# Designing a minibinder for a greasy face of a cupin

A water-soluble protein that covers an oily surface needs nonpolar side chains of matching shape, along with a way to accommodate the charges and backbone polar groups nearby. That is the problem posed by this site on a cupin domain-containing protein from Thiomicrorhabdus, where hydrophobic strands lie beside charged residues. The binder is a helical miniprotein of 93 residues. All structures and outcomes here are computed by modelling how the chains fit together, and none is measured.

Target sequence: MSRNNLFKALGNAPEFGPHTENFFEKGRVRVDFYKPGEVDEMKKNKHDTLFFVTSGDGYVFNNGKQHPVEKGEVVFVKAGKDHKFFNFSLDFTTWIVHLK

Starting binder: MLSLEEEREIALRYVDVALERSGKNENRLVGFLMRLIARLFAKLGILSEERQKRYEEKADRYAEEHDAPEYTDEDEEVLSRLDEEPRRRLRRQ

Here is the predicted structure of the unmutated complex.
Amino acid sequence: MSRNNLFKALGNAPEFGPHTENFFEKGRVRVDFYKPGEVDEMKKNKHDTLFFVTSGDGYVFNNGKQHPVEKGEVVFVKAGKDHKFFNFSLDFTTWIVHLK
Amino acid sequence: MLSLEEEREIALRYVDVALERSGKNENRLVGFLMRLIARLFAKLGILSEERQKRYEEKADRYAEEHDAPEYTDEDEEVLSRLDEEPRRRLRRQ
Repeated sequence: MSRNNLFKALGNAPEFGPHTENFFEKGRVRVDFYKPGEVDEMKKNKHDTLFFVTSGDGYVFNNGKQHPVEKGEVVFVKAGKDHKFFNFSLDFTTWIVHLK
Repeated sequence: MLSLEEEREIALRYVDVALERSGKNENRLVGFLMRLIARLFAKLGILSEERQKRYEEKADRYAEEHDAPEYTDEDEEVLSRLDEEPRRRLRRQ
């Protein structure tokens, strides 16, 4: 039983980022696929955000603190706070859930 | 094999459940979405069943840490029906 992952269902994602692709949006919830480029820029989101690490590993800077992350981890970033991923593997990808 | 549109419709139904069951409680919404997305990812082959269960445990801990209502048997019943219905009954897109 071979299941295509969402990346295959959305077509081939580029090997290199930055790449963001919307999966859906309903009411207060928006879900995107995100693959950072070689350098993920420090940024702030308008809304509370959950990152689900779907591939690879790396580090996250989140509101003045940093820690490692890997596939299977969830990171919560509060609206208006600085964050970025850094020192991440080539295959690092996340899904982003925006809570508007 | 499901089309892209069908996979998106399934995901939208999961989010509808999260929005409906959470009401105005933001912490409940976050916890419920963690559970629903873990189940969707397992269904799509992105997560193993073992990792899905660990995400669901994280959702429970999140709800407890933030004094959100617990996940109930009724919540589980509604979620289970979503797994059964998308293949048979897409009435609208």

Initially, the binder's first helix lies along the target's F24 and K26, its second covers L50, F52, W95 and L99, and its third meets the stretch from G72 to V74. Every substitution is made in the binder, on the running best.

## 1. What does R8Y/A11M do?

The candidate ranks lower than the start and is dropped. Binder R8 and A11 both rest against the target's F24. Tyrosine and methionine might crowd that ring, but the model finds no reliable placement for the candidate, so this is conjecture.

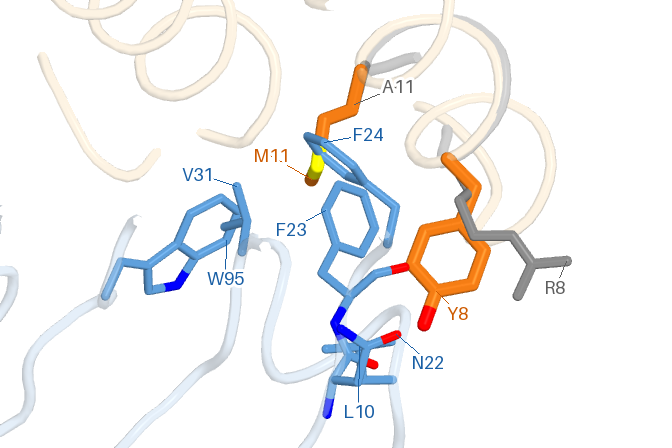
R8Y/A11M overlaid on the earlier pose near target F23 and F24, with old side chains gray, new ones orange and target residues blue. Dashes in these pictures mark polar contacts in a single prediction; the text goes by what most predictions agree on, which may be fewer bonds.

## 2. How does R8V/K58G fare?

This pair is predicted to destabilize the complex, so the start remains the running best. Valine shortens the side chain reaching target F24, while glycine, which tends to loosen helices, replaces a lysine grazing target E73 and V74. The resulting pose is too uncertain to implicate either.

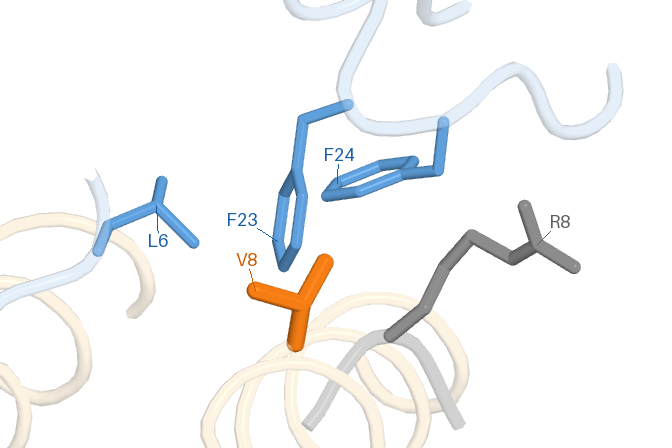
R8V overlaid on the earlier pose, beside target L6, F23 and F24.

## 3. What comes of L12E/V30I?

The candidate ranks far higher and becomes the running best. Binder V30 touched target L50, whereas the longer isoleucine reaches F76 and L99, plausibly filling this hydrophobic patch better. Binder E12 retains leucine's contact with target F24 but loses the one with K26. Its negative charge may suit the lysine's neighborhood, although no salt bridge appears. The two contributions cannot be separated.

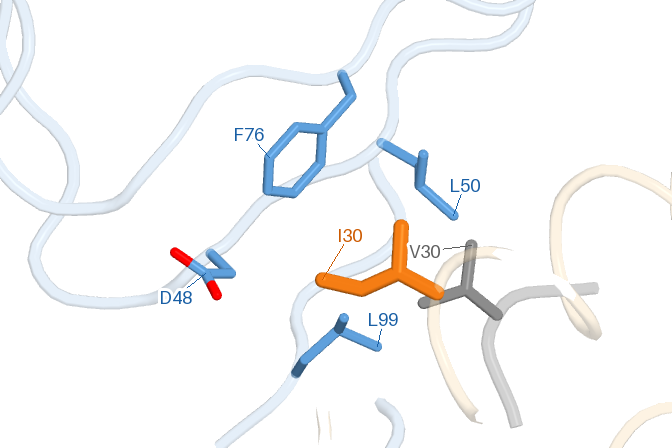
V30I among target D48, L50, F76 and L99.

## 4. Where does E12R/D16E/L29R/F41L rank?

It ranks far lower, with no dependable pose, and is discarded. The new arginines add positive charge near the target's K26 and R28, where repulsion is plausible. Meanwhile, F41L removes the ring that sat against target F52, T54 and W95.

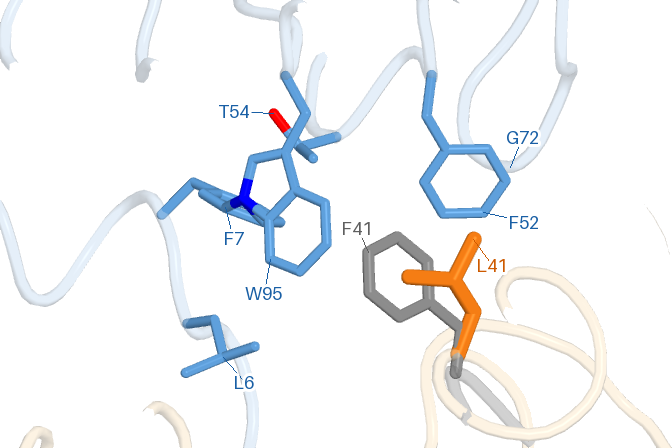
F41L overlaid on the earlier pose, near target F52, T54 and W95.

## 5. What happens with E12A/F41Y?

These substitutions are predicted to destabilize the complex greatly and are not kept. Binder A12 still touches target F24, but without the negative charge. Y41 keeps target T54 and W95, even hydrogen bonding to the tryptophan, yet loses F52. Accommodating the hydroxyl may pull the ring from its hydrophobic seat, though the lost charge could matter too.

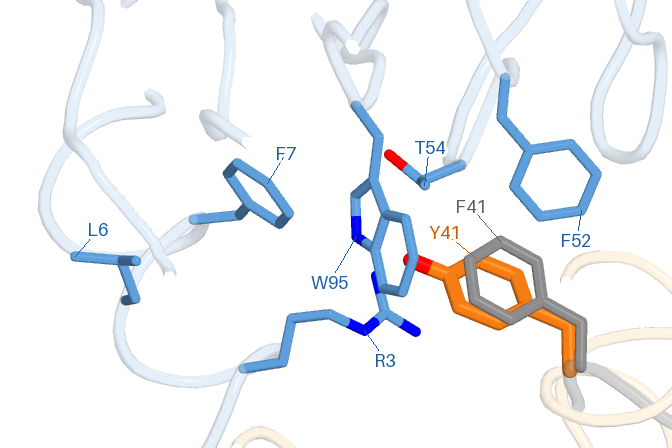
F41Y with target F52, T54 and W95.

## 6. What is the effect of V15T/L19M?

The pair ranks far lower, leaving the running best unchanged. Binder V15 nestles among target F24, K26 and V29, with L19 also covering the latter two. Threonine brings a hydroxyl to this largely nonpolar contact and methionine adds flexibility. Either could be costly, but the model offers no trustworthy pose to check.

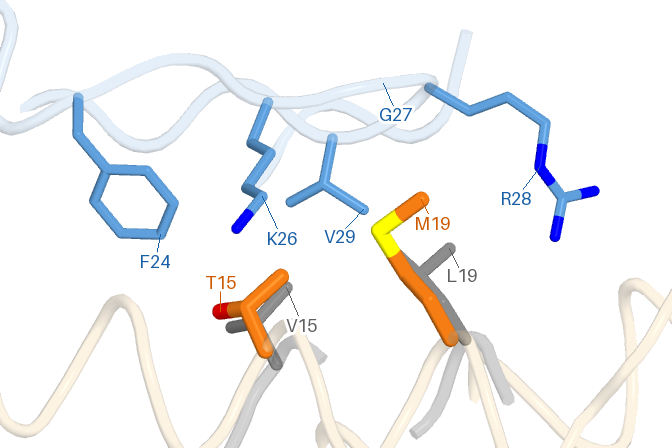
V15T/L19M near target F24, K26 and V29.

## 7. How does E12Y/L44G/R51I/Y62R compare?

It ranks far lower and is set aside. The substitutions remove the binder's acid beside target F24, a leucine brushing N4 and L6, a salt bridge to E70 and a ring against F76. With the placement unresolved, no single loss can be blamed.

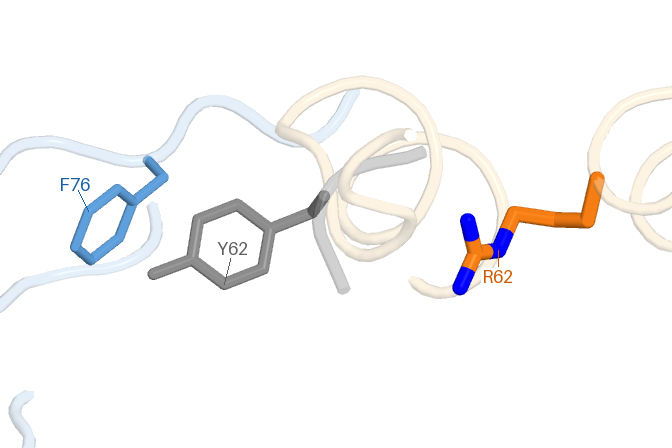
Y62R overlaid on the earlier pose, next to target F76.

## 8. What follows from E12G/I30F/F41A/R51K?

A large destabilization is predicted, without a settled pose, and nothing carries forward. Phenylalanine may be too bulky where binder I30 met target F76 and L99, while alanine probably leaves a gap over F52 and W95. Glycine may also weaken the first helix. Lysine at least preserves the charge facing target E70.

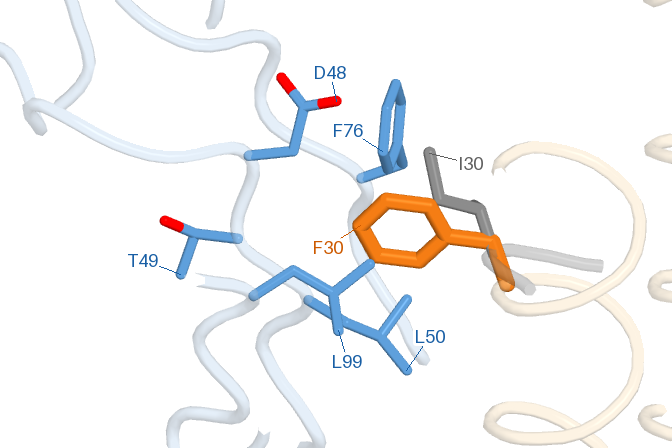
I30F beside target L50, F76 and L99.

## 9. What does L33F/L47T change?

The candidate ranks far lower and is dropped. Binder residue 33 trades target L50 for F52 and V97, while residue 47 keeps only a faint contact with G72. Farther away, binder R8 loses target F24 and V15 loses K26, suggesting that the binder shifts, perhaps to accommodate the larger ring.

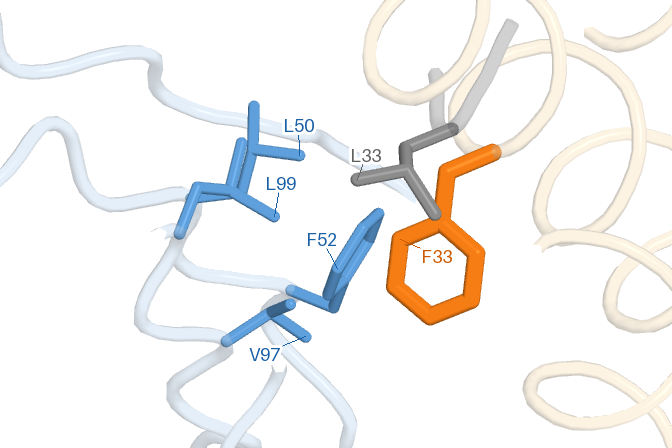
L33F among target L50, F52, V97 and L99.

## 10. What about D16N/L33F?

This candidate is predicted to destabilize the complex severely, so the running best stands. Neutral asparagine cannot reproduce binder D16's salt bridge to target K26, and no credible pose emerges. Phenylalanine at binder position 33 has now accompanied two steep falls, which makes it suspect, although it is never tested alone.

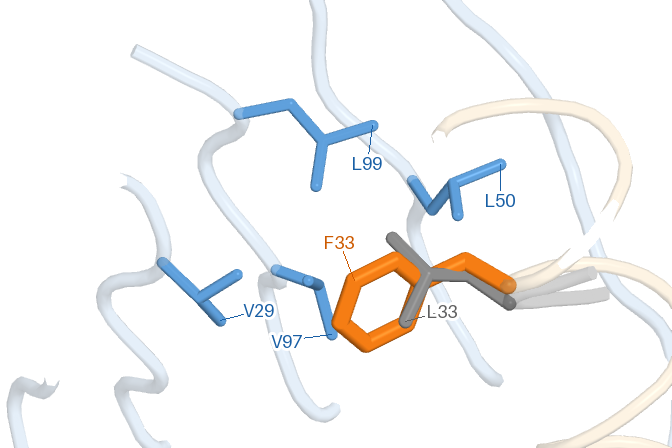
L33F with target V29, L50, V97 and L99.

## 11. How does R51Q/Y55I perform?

The pair is predicted to stabilize the complex and becomes the running best. Binder residue 51 gives up its salt bridge to target E70, and the glutamine instead hydrogen bonds to the backbone of K71 while touching K71 and G72. Binder Y55 lay on target G72 and E73; isoleucine keeps G72 and reaches F52 and V74. Together they may fit this strand edge better, pairing a polar amide with backbone and a hydrocarbon with greasy side chains.

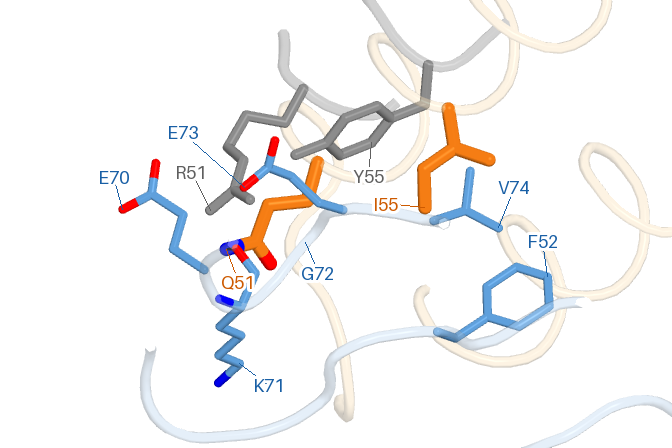
R51Q/Y55I near target F52, E70, K71, G72 and V74.

## 12. What results from D16E/L47I?

The ranking is essentially unchanged, and the pair is not adopted. Binder E16 still lies against target K26 but lacks aspartate's salt bridge, while loop residue 47 moves its contact from target K71 to G72. That salt bridge therefore looks dispensable here.

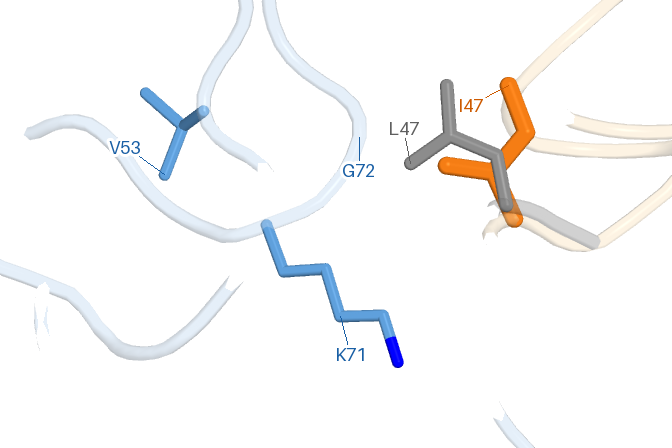
L47I beside target V53, K71 and G72.

## 13. How does E7I/D16E/E26H/I37M rank?

It ranks higher, and all four substitutions enter the running best. Binder residue 7 exchanges hydrogen bonds to the backbone of target N5 and L6 for a nonpolar contact with F23. Binder H26 replaces a salt bridge to target R28 with a hydrogen bond to D48 and contact with L99. M37 retains target F52 and adds V97, while E16 again touches K26 without a salt bridge. Broader hydrophobic coverage may explain the gain, but no substitution is isolated.

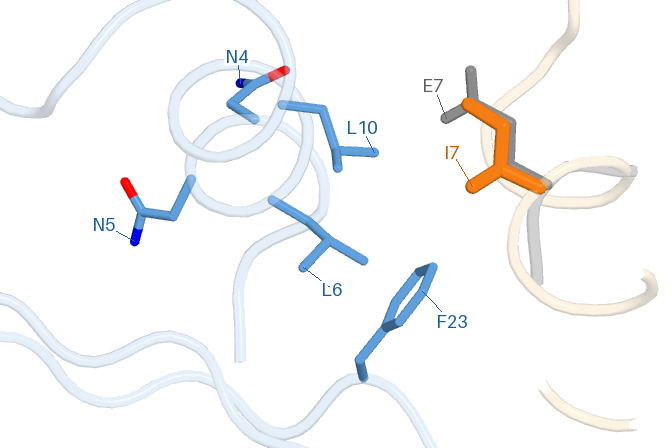
I7 replacing E7 near target N5, L6 and F23.

## 14. What does L4R/R8K bring?

Predicted stability stays about level, and neither substitution is retained. Binder residue 4 keeps target L10 and swaps L6 and F7 for F23. K8 touches target F23 and F24 just as arginine did. The hydrocarbon stems of these charged side chains can probably supply enough nonpolar surface.

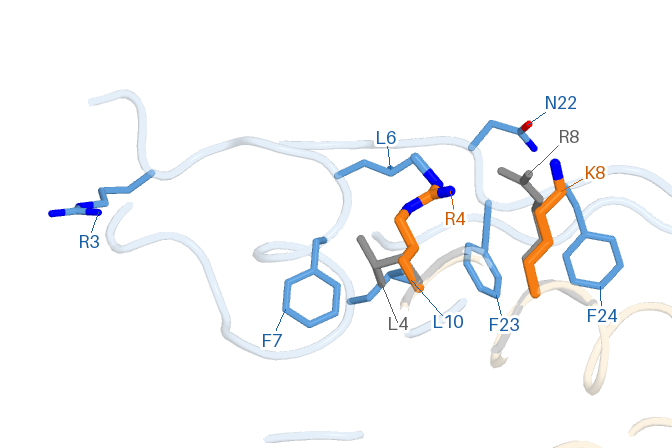
L4R/R8K with target L6, F7, L10, F23 and F24.

## 15. Where does I7Y/V15M/A38M/K58I land?

It ranks lower and is discarded. Binder Y7 leaves target F23 for L6. I58 still touches target V74 but loses lysine's hydrogen bond to its backbone. M15 has the same partners as valine, and M38 finds no lasting contact where alanine grazed target F52. The added bulk seems to buy little, though the cause of the decline remains unclear.

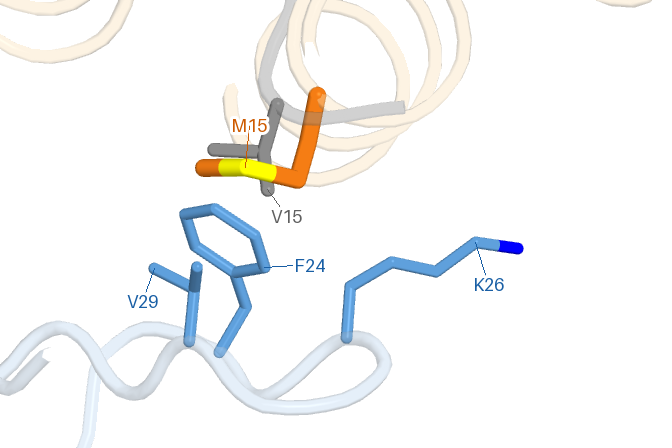
V15M against target F24, K26 and V29.

## 16. How does R8K/G31V turn out?

It ranks about the same, so the running best stays. Binder K8 again preserves the contacts with target F23 and F24, supporting lysine as a stand-in for arginine. Binder position 31 has no consistent target partner as either glycine or valine.

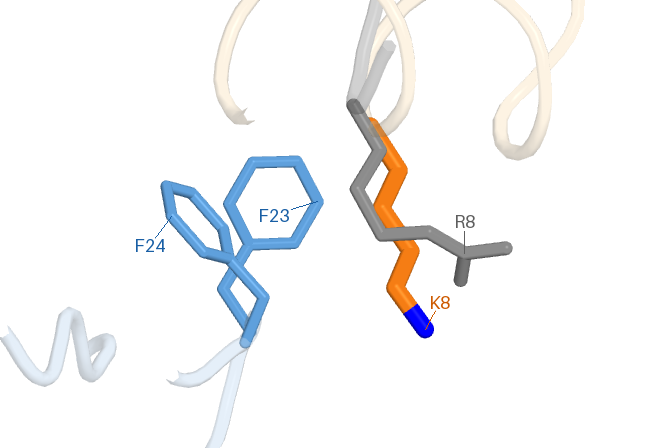
R8K beside target F23 and F24.

## 17. What is the outcome of L29F/Q51T?

The pair is predicted to destabilize the complex and is not kept. Binder F29 adds target R28 and V29 to its L99 contact, but binder H26 loses L99. The shorter T51 touches only target G72, giving up the hydrogen bond to the K71 backbone. Those losses may outweigh the ring's extra reach.

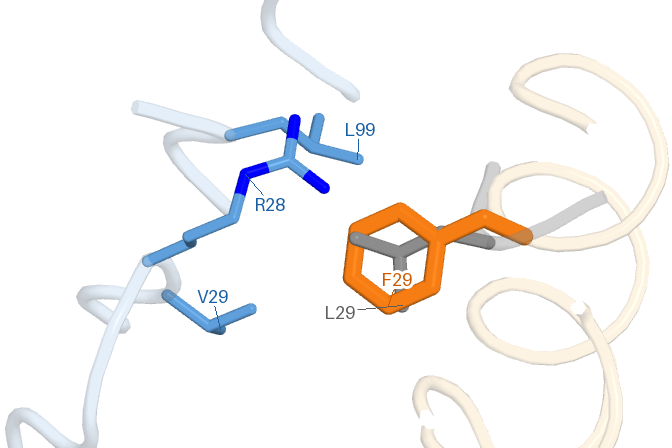
L29F near target R28, V29 and L99.

## What the predictions favor

The best design overall is candidate 13, which carries E7I/L12E/D16E/E26H/V30I/I37M/R51Q/Y55I. It ranks far higher than the start, and its interface is modelled with confidence.

Final binder: MLSLEEIREIAERYVEVALERSGKNHNRLIGFLMRLMARLFAKLGILSEEQQKRIEEKADRYAEEHDAPEYTDEDEEVLSRLDEEPRRRLRRQ

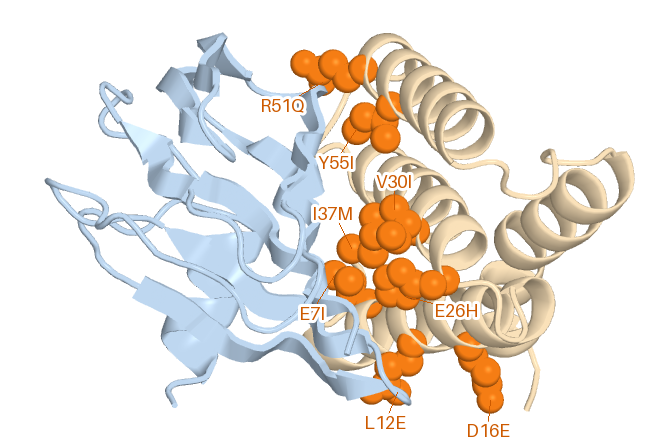
The final complex, with the target pale blue, the binder pale orange and side chains that differ from the start as orange spheres.

The predictions favor a hydrophobic center of moderately sized side chains. Binder I30, L33 and M37 cover target F76, L99, V29, F52 and V97, while F41 and I55 close in around F52. On the first helix, I7, A11 and V15 meet target F23, F24 and V29. Binder position 8 accepts arginine or lysine. Glutamate is favored at 12, although every replacement for it comes with other changes.

Around that center, the favored polar residues have specific partners: binder H26 hydrogen bonds to target D48, and Q51 and K58 to the backbone of K71 and V74. The original salt bridges appear expendable.

Since substitutions always arrive in groups, the cautions are tentative. The predictions argue against phenylalanine at binder positions 30 and 33, replacing F41 or V15, shortening Q51 to threonine, and adding positive charge near the target's K26 and R28.